# Side-chain replacements in a minibinder against a dirigent protein

The target was a dirigent protein from Euphorbiaceae.

Target sequence: MAATQTKHTSFTSTLLLLAAMASLVNAGRLVETKMTMYFHGFSSGPNATVVAVAGITGKHWSFTQFGTVLVTDDPITLTPDIRSAPVGRAQGMYATAGLDGINSQVMMSIVFANRVYGGSTLEIQGTSKQFDKVRELSVVSGTGRFRYARGYVTFETYFVDKASVYSVVRMA

Starting binder sequence: MDYNNLTLEETLELVEDPDKTYDDMAELYLAFKKKYFLKYNDGEIEDEDDRKEILEIYDKAIVRLQNRPDKADITFVHEE

Modelled complex:
Amino acid sequence: MAATQTKHTSFTSTLLLLAAMASLVNAGRLVETKMTMYFHGFSSGPNATVVAVAGITGKHWSFTQFGTVLVTDDPITLTPDIRSAPVGRAQGMYATAGLDGINSQVMMSIVFANRVYGGSTLEIQGTSKQFDKVRELSVVSGTGRFRYARGYVTFETYFVDKASVYSVVRMA
Amino acid sequence: MDYNNLTLEETLELVEDPDKTYDDMAELYLAFKKKYFLKYNDGEIEDEDDRKEILEIYDKAIVRLQNRPDKADITFVHEE
Repeated sequence: MAATQTKHTSFTSTLLLLAAMASLVNAGRLVETKMTMYFHGFSSGPNATVVAVAGITGKHWSFTQFGTVLVTDDPITLTPDIRSAPVGRAQGMYATAGLDGINSQVMMSIVFANRVYGGSTLEIQGTSKQFDKVRELSVVSGTGRFRYARGYVTFETYFVDKASVYSVVRMA
Repeated sequence: MDYNNLTLEETLELVEDPDKTYDDMAELYLAFKKKYFLKYNDGEIEDEDDRKEILEIYDKAIVRLQNRPDKADITFVHEE
């Protein structure tokens, strides 16, 4: 009787699990979306969008000093030109979590403000090795149109030549 | 160029060079950090003029290293 009850209960539990999994598979349609956009950080000057807000007492708080926490509110644009079509804002924080001051823990939201995706967010989290040209972080969630989002983002330092608005202003 | 043996004055001049690429600036900054900025943060730099110059170099390097766009390529799955 105990073996029969155990087998029947296990069979019933398996059917309930399979039915629950089938329900999850039948929940909305999953799509893969790819986006390219450009983040603009300004770490100093009167229009700075990255600010150190916490750190180790007695040390200068900087993006390469272990223990520094920074808050950011970066404009995001469709092309590398900061004057191009706005996409939204990257809002969140960095913590310089490496003892050597290189690894930064990133937690930020892509807050869309364009016509297509306004009101939605993507949530980004991960470790960024500062000064690597390419850094990979996780898409851990989303809101609005992007509920249940999971994925990844690669950030690549965008190099512009001397004629670019963004890199180096040649002084005559 | 060997950035490990620069004086503060030489470092400041190079940080101000408008032709310096991102890779050169990053290498310069990391050498500056190792030679001067970590010591500054540990309280080992007492000369007030040196302390001011170290902060000036830091601030200028940050502009060159941080005030540029990052291209983000995002791939994710979500419910339609």

All structures and effects on binding described here were computed, and none was measured.

## Thr75His

When Thr75His was introduced into the starting binder, predicted binding improved. Thr75, in the binder's strand, had lain against target Glu32, Lys34 and Tyr152 and hydrogen-bonded to Lys34. Histidine kept the packing on Lys34 and Tyr152 and the backbone pairing with Tyr152, but gave up the other contacts, and binder Arg68 lost its hydrogen bond to target Thr157. These losses did not explain the gain. The mutant became the reference, the best design so far, on which subsequent replacements were made.

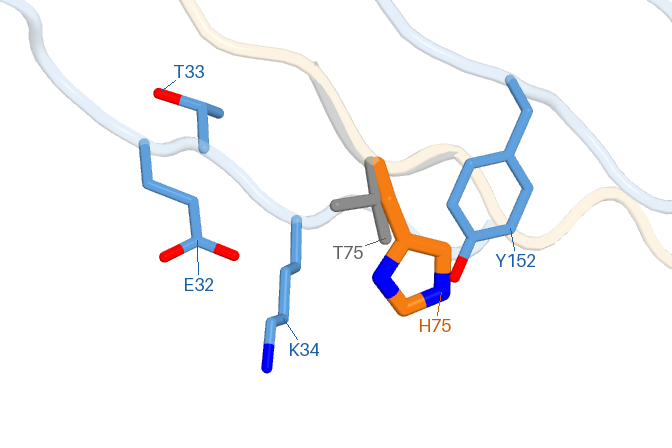
Thr75His beside target Glu32, Lys34 and Tyr152, with the old side chain in gray, the new one in orange and target residues in blue. Throughout, dashed lines are the polar contacts of just the one model drawn; only those that persist from model to model count as bonds in the text.

## Val77Phe

For Val77Phe, the predicted outcome was essentially no change in affinity. Both side chains touched target Glu32, and the binder's strand stayed paired with target Arg150. The larger ring found no additional partner, and valine was retained.

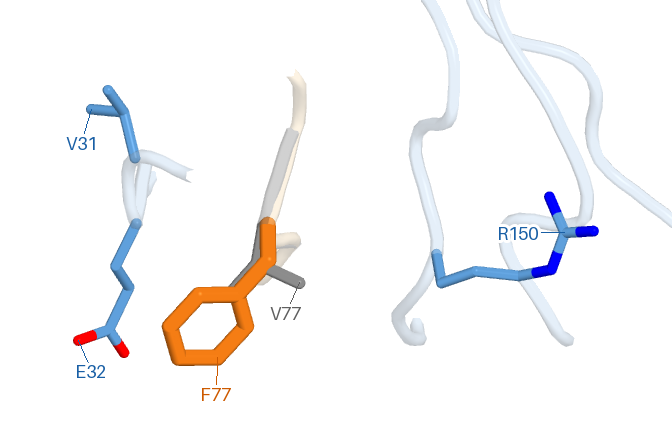
Val77Phe with target Val31, Glu32 and Arg150.

## Ala72Asn

Relative to the reference, Ala72Asn was predicted to strongly disfavor complex formation. Ala72, in the binder's strand, had paired with the backbone of target Met37 and rested its methyl group against target Phe39 and Phe155. The mutant could not be placed reliably on the target, so its contacts were unknown. A larger, polar amide probably fitted poorly against these aromatic rings. Alanine was kept.

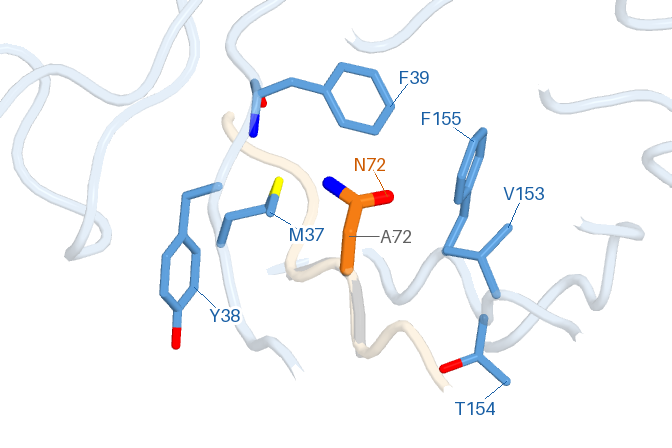
Ala72Asn with target Met37, Phe39 and Phe155.

## Tyr58His/Pro69Ser

Tyr58His/Pro69Ser raised the computed affinity. In the binder's third helix, Tyr58 had leaned on target His60 and Ser62, which histidine only grazed. In the strand, Ser69 preserved proline's contacts with target His40 and Tyr158 and added a hydrogen bond to His40. Elsewhere, binder Leu65 shifted from target Phe131 to Phe63, and binder Asp23 lost its salt bridge to target Lys133. The new hydrogen bond may have helped, but neither replacement was tested alone. Both entered the reference.

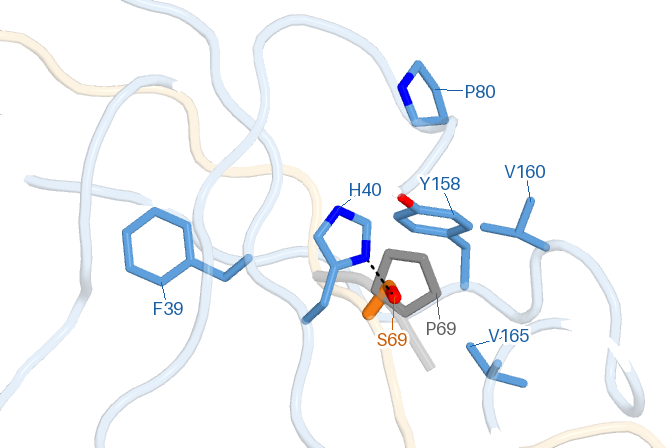
Pro69Ser with target Phe39, His40 and Tyr158.

## Leu30Phe/Lys71Gln

With Leu30Phe/Lys71Gln, the binder was predicted to hold the target about as well as before. Leu30, in the binder's second helix, had contacted target Ile102 and Phe131, whereas phenylalanine merely brushed Ile102. Binder Leu65 regained contact with Phe131, possibly compensating. In the strand, Gln71 lay against target Thr36 and Tyr38 as lysine had. Neither replacement was adopted.

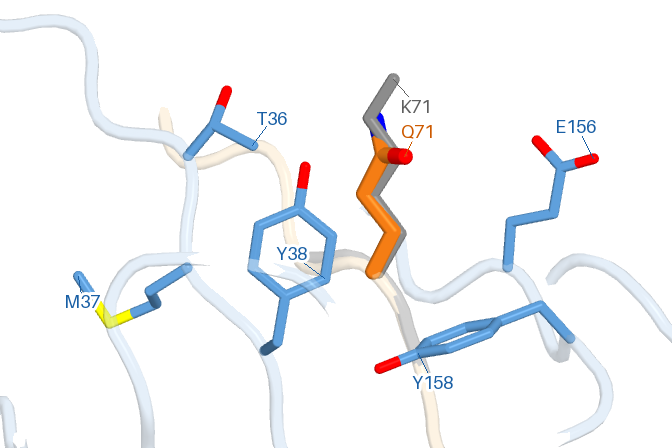
Lys71Gln with target Thr36, Tyr38 and Glu156.

## His75Ser

Introducing His75Ser left modelled binding essentially unchanged. Serine maintained the strand's contacts with target Lys34 and Tyr152 and added a hydrogen bond to target Glu32. The earlier advantage over threonine therefore did not seem to require an imidazole ring. His75 stayed in the reference.

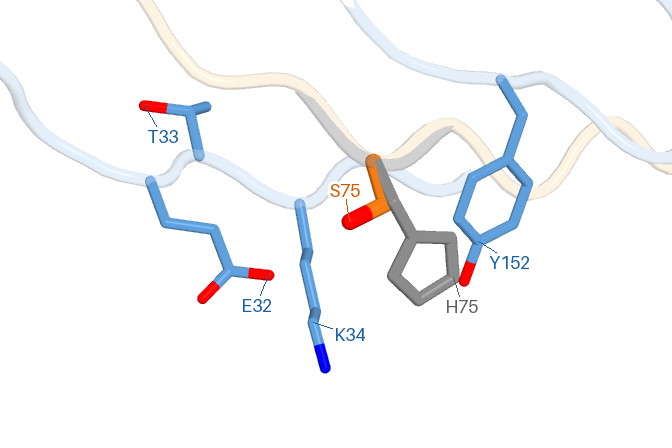
His75Ser with target Glu32, Lys34 and Tyr152.

## Tyr22Phe

For Tyr22Phe, the prediction was a gain of affinity. Tyr22, in the binder's second helix, had contacted target Thr157 and Phe159. Phenylalanine kept Thr157 and exchanged Phe159 for target Phe131 and Lys133. Binder Arg68 also gained hydrogen bonds to target Thr157 and the backbone of target Asp132, while binder Asn67 lost contact with target Phe42. Removing the hydroxyl may have let the ring settle against nonpolar surface without burying a polar group. This mutant became the reference.

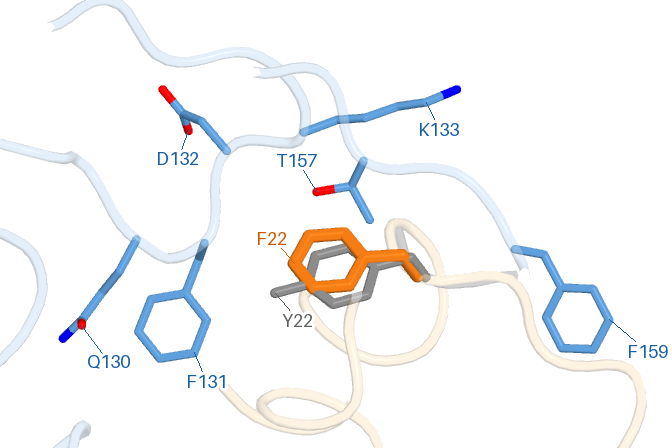
Tyr22Phe with target Phe131, Lys133, Thr157 and Phe159.

## Val63Ile

Compared with the reference, Val63Ile appeared to leave predicted complex formation unaffected. Either residue at this third-helix position touched target Ser44 and bonded through its backbone to target Ser43. The extra carbon reached no new partner, and valine remained.

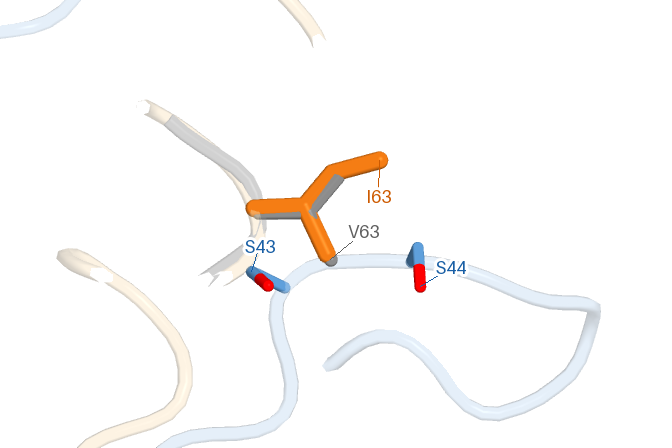
Val63Ile with target Ser43 and Ser44.

## Val77Arg

Val77Arg kept the computed affinity about the same. Arginine preserved the strand's pairing with target Arg150 and its packing on target Glu32, but lost valine's contact with target Val31. Despite the opposite charges, no salt bridge to Glu32 appeared. The replacement was not carried forward.

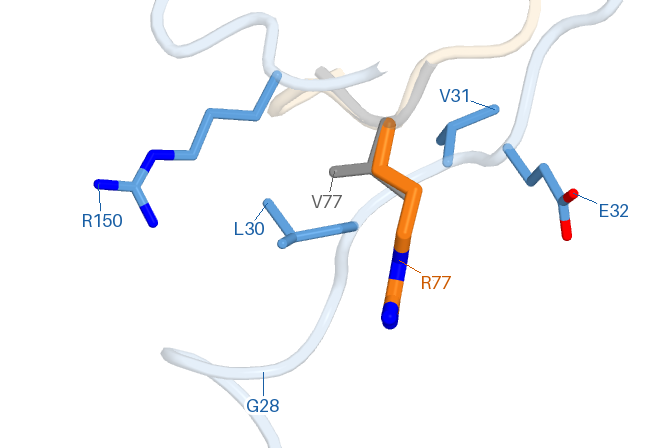
Val77Arg with target Val31, Glu32 and Arg150.

## Asp70Asn

With Asp70Asn, the binder's expected grip on the target was about the same. Asp70, in the binder's strand, had formed a salt bridge with target Arg135. The neutral amide hydrogen-bonded to that arginine instead and kept the bonds to target Phe39 and Thr157, suggesting that hydrogen bonding could stand in for charge here. Aspartate was retained.

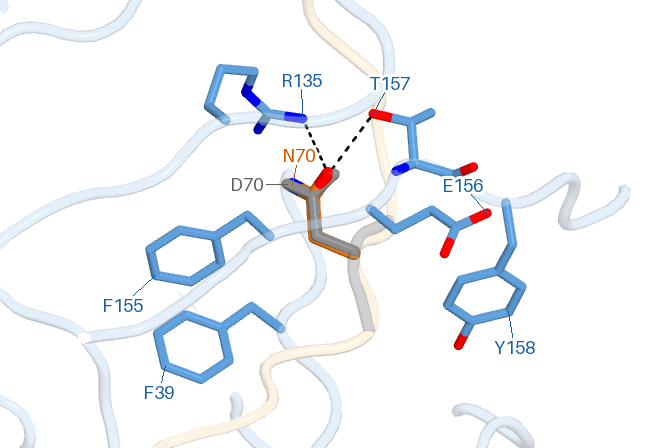
Asp70Asn with target Phe39, Arg135 and Thr157.

## Lys71His/Val77Arg

When Lys71His/Val77Arg was introduced, predicted binding was essentially unchanged. Binder His71 kept contact with target Tyr38 but not Thr36, and binder Arg77 again touched target Glu32 but not Val31. Both strand positions retained their backbone pairing, which probably mattered more than their side chains. The reference stood.

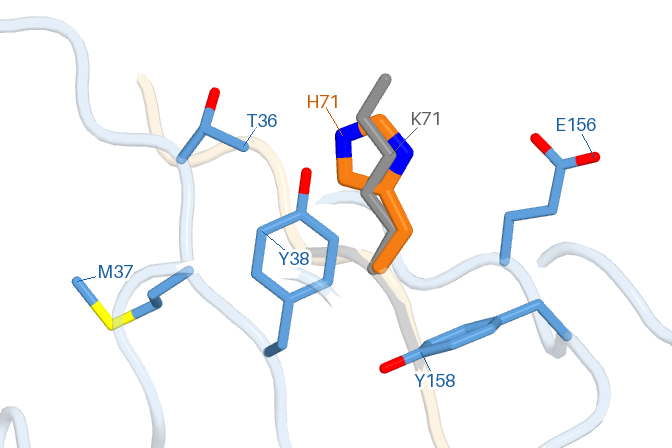
Lys71His with target Thr36, Tyr38 and Glu156.

## Arg68Lys

The predicted outcome of Arg68Lys was no appreciable change in affinity. At the start of the binder's strand, lysine lost arginine's hydrogen bonds to target Gln130, Asp132, Thr157 and Lys162. It still paired with target Gly41 and remained near the like charge of target Arg135. New packing on target Phe159, by Lys68 itself and by binder Phe22, Met25 and Arg64, may have offset the losses. Arginine was kept.

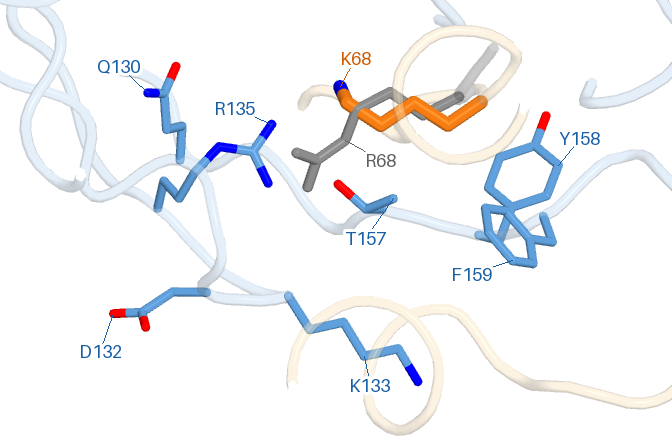
Arg68Lys with target Gln130, Asp132, Arg135, Thr157 and Phe159.

## Ser69Phe/Asp73Tyr

Relative to the reference, Ser69Phe/Asp73Tyr seemed to disfavor the modelled complex. Both strand positions traded hydrogen bonds for packing. Binder Phe69 lost serine's bonds to target His40 and Lys162 and lay against target Tyr38, His40, Pro80 and Tyr158. Binder Tyr73 lost aspartate's bond to target Thr36 and met target Lys34 and Tyr152. The aromatic contacts apparently did not repay the polar ones, although the loss could not be assigned to either replacement. Both were set aside.

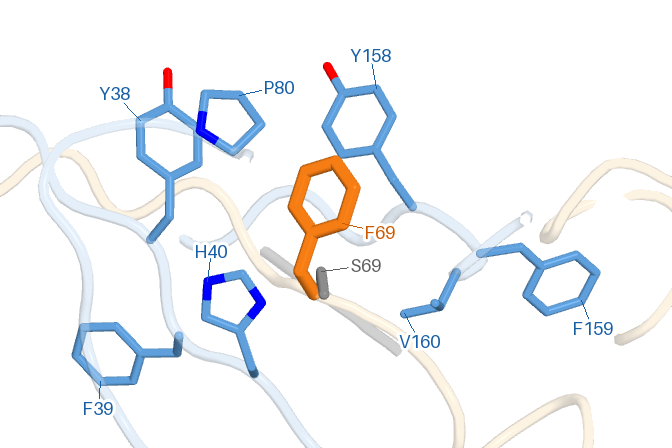
Ser69Phe with target Tyr38, His40, Pro80 and Tyr158.

## Ile62Met

Ile62Met lowered the computed affinity. From the binder's third helix, Ile62 had covered target Ser62, Phe63 and Thr64, of which methionine reached only Thr64. Binder Val63 also lost target Ser43 and Ser44, and binder Leu65 lost target Phe63. Branched isoleucine probably seated the helix on these loops better than flexible methionine did, and it remained in the reference.

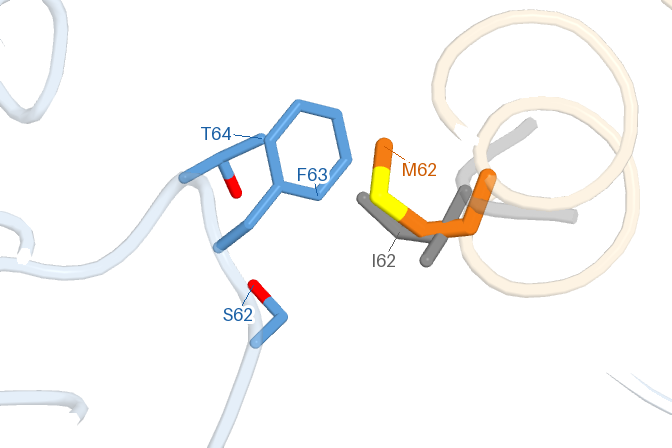
Ile62Met with target Ser62, Phe63 and Thr64.

## Gln66Lys

With Gln66Lys, the binder was predicted to hold the target less well. Gln66, at the end of the binder's third helix, had rested on target Phe63 and hydrogen-bonded to target Tyr94. Lysine kept Phe63 but bonded to target Gln130 instead, while binder Ile62 lost target Thr64 and binder Val63 lost its bond to target Ser43. A neutral amide may have suited these aromatic surroundings better than a charge. Glutamine was retained.

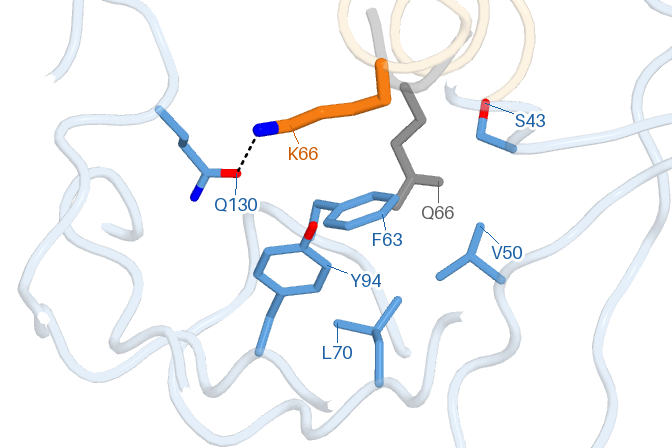
Gln66Lys with target Phe63, Tyr94 and Gln130.

## Lys71His/His75Tyr

Introducing Lys71His/His75Tyr left predicted binding essentially as it was. Binder His71 kept lysine's packing on target Thr36 and Tyr38 and added a hydrogen bond to Tyr38. Binder Tyr75 reproduced histidine's contacts with target Lys34 and Tyr152. Backbone pairing persisted at both strand positions, and neither replacement was adopted.

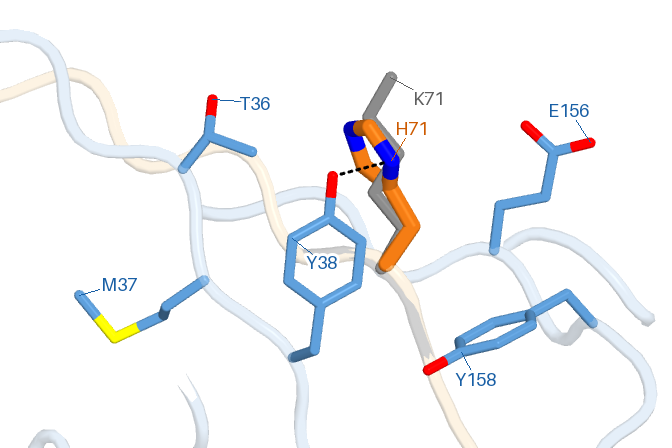
Lys71His with target Thr36, Tyr38, Glu156 and Tyr158.

## Tyr22Phe/Tyr58His/Pro69Ser/Thr75His

The best design carried these four replacements. Its predicted binding was far better than that of the starting binder, and its interface was modelled with confidence.

Final binder sequence: MDYNNLTLEETLELVEDPDKTFDDMAELYLAFKKKYFLKYNDGEIEDEDDRKEILEIHDKAIVRLQNRSDKADIHFVHEE

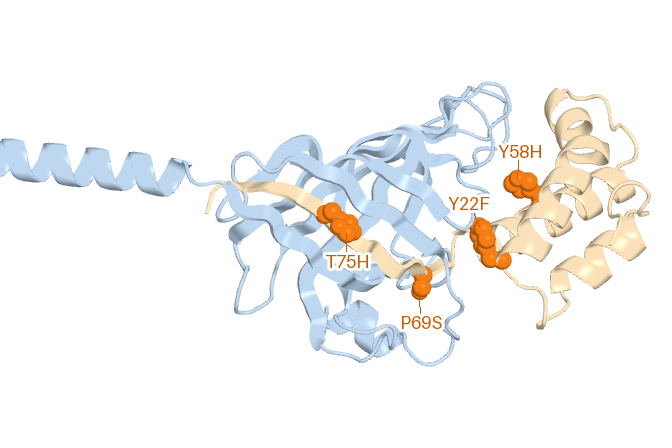
The whole final complex, with the target in pale blue, the binder in pale orange and side chains that differ from the start as orange spheres.

The predictions favored a binder whose strand, residues 68 to 79, paired through its backbone with target segments on both sides. Along it, binder Ala72, Ile74 and Phe76 met a hydrophobic surface that included target Met35, Met37, Phe39 and Phe155. Only position 72 among these was varied, and it appeared to need a small, nonpolar side chain. Compact hydrogen-bonding residues suited binder positions 69, 70 and 73, whereas positions 71 and 77 tolerated varied chemistry and 68 accepted arginine or lysine. At 75, histidine outranked threonine, while serine, or tyrosine in a double mutant, did about as well as histidine.

The binder's helices covered the target loops around Phe63 and Phe131. There the predictions favored phenylalanine at binder position 22, branched isoleucine at 62 and neutral glutamine at 66, with His58 supported only alongside Ser69. They argued against methionine at 62, lysine at 66, aromatic residues at 69 and 73 together and, most strongly, asparagine at 72.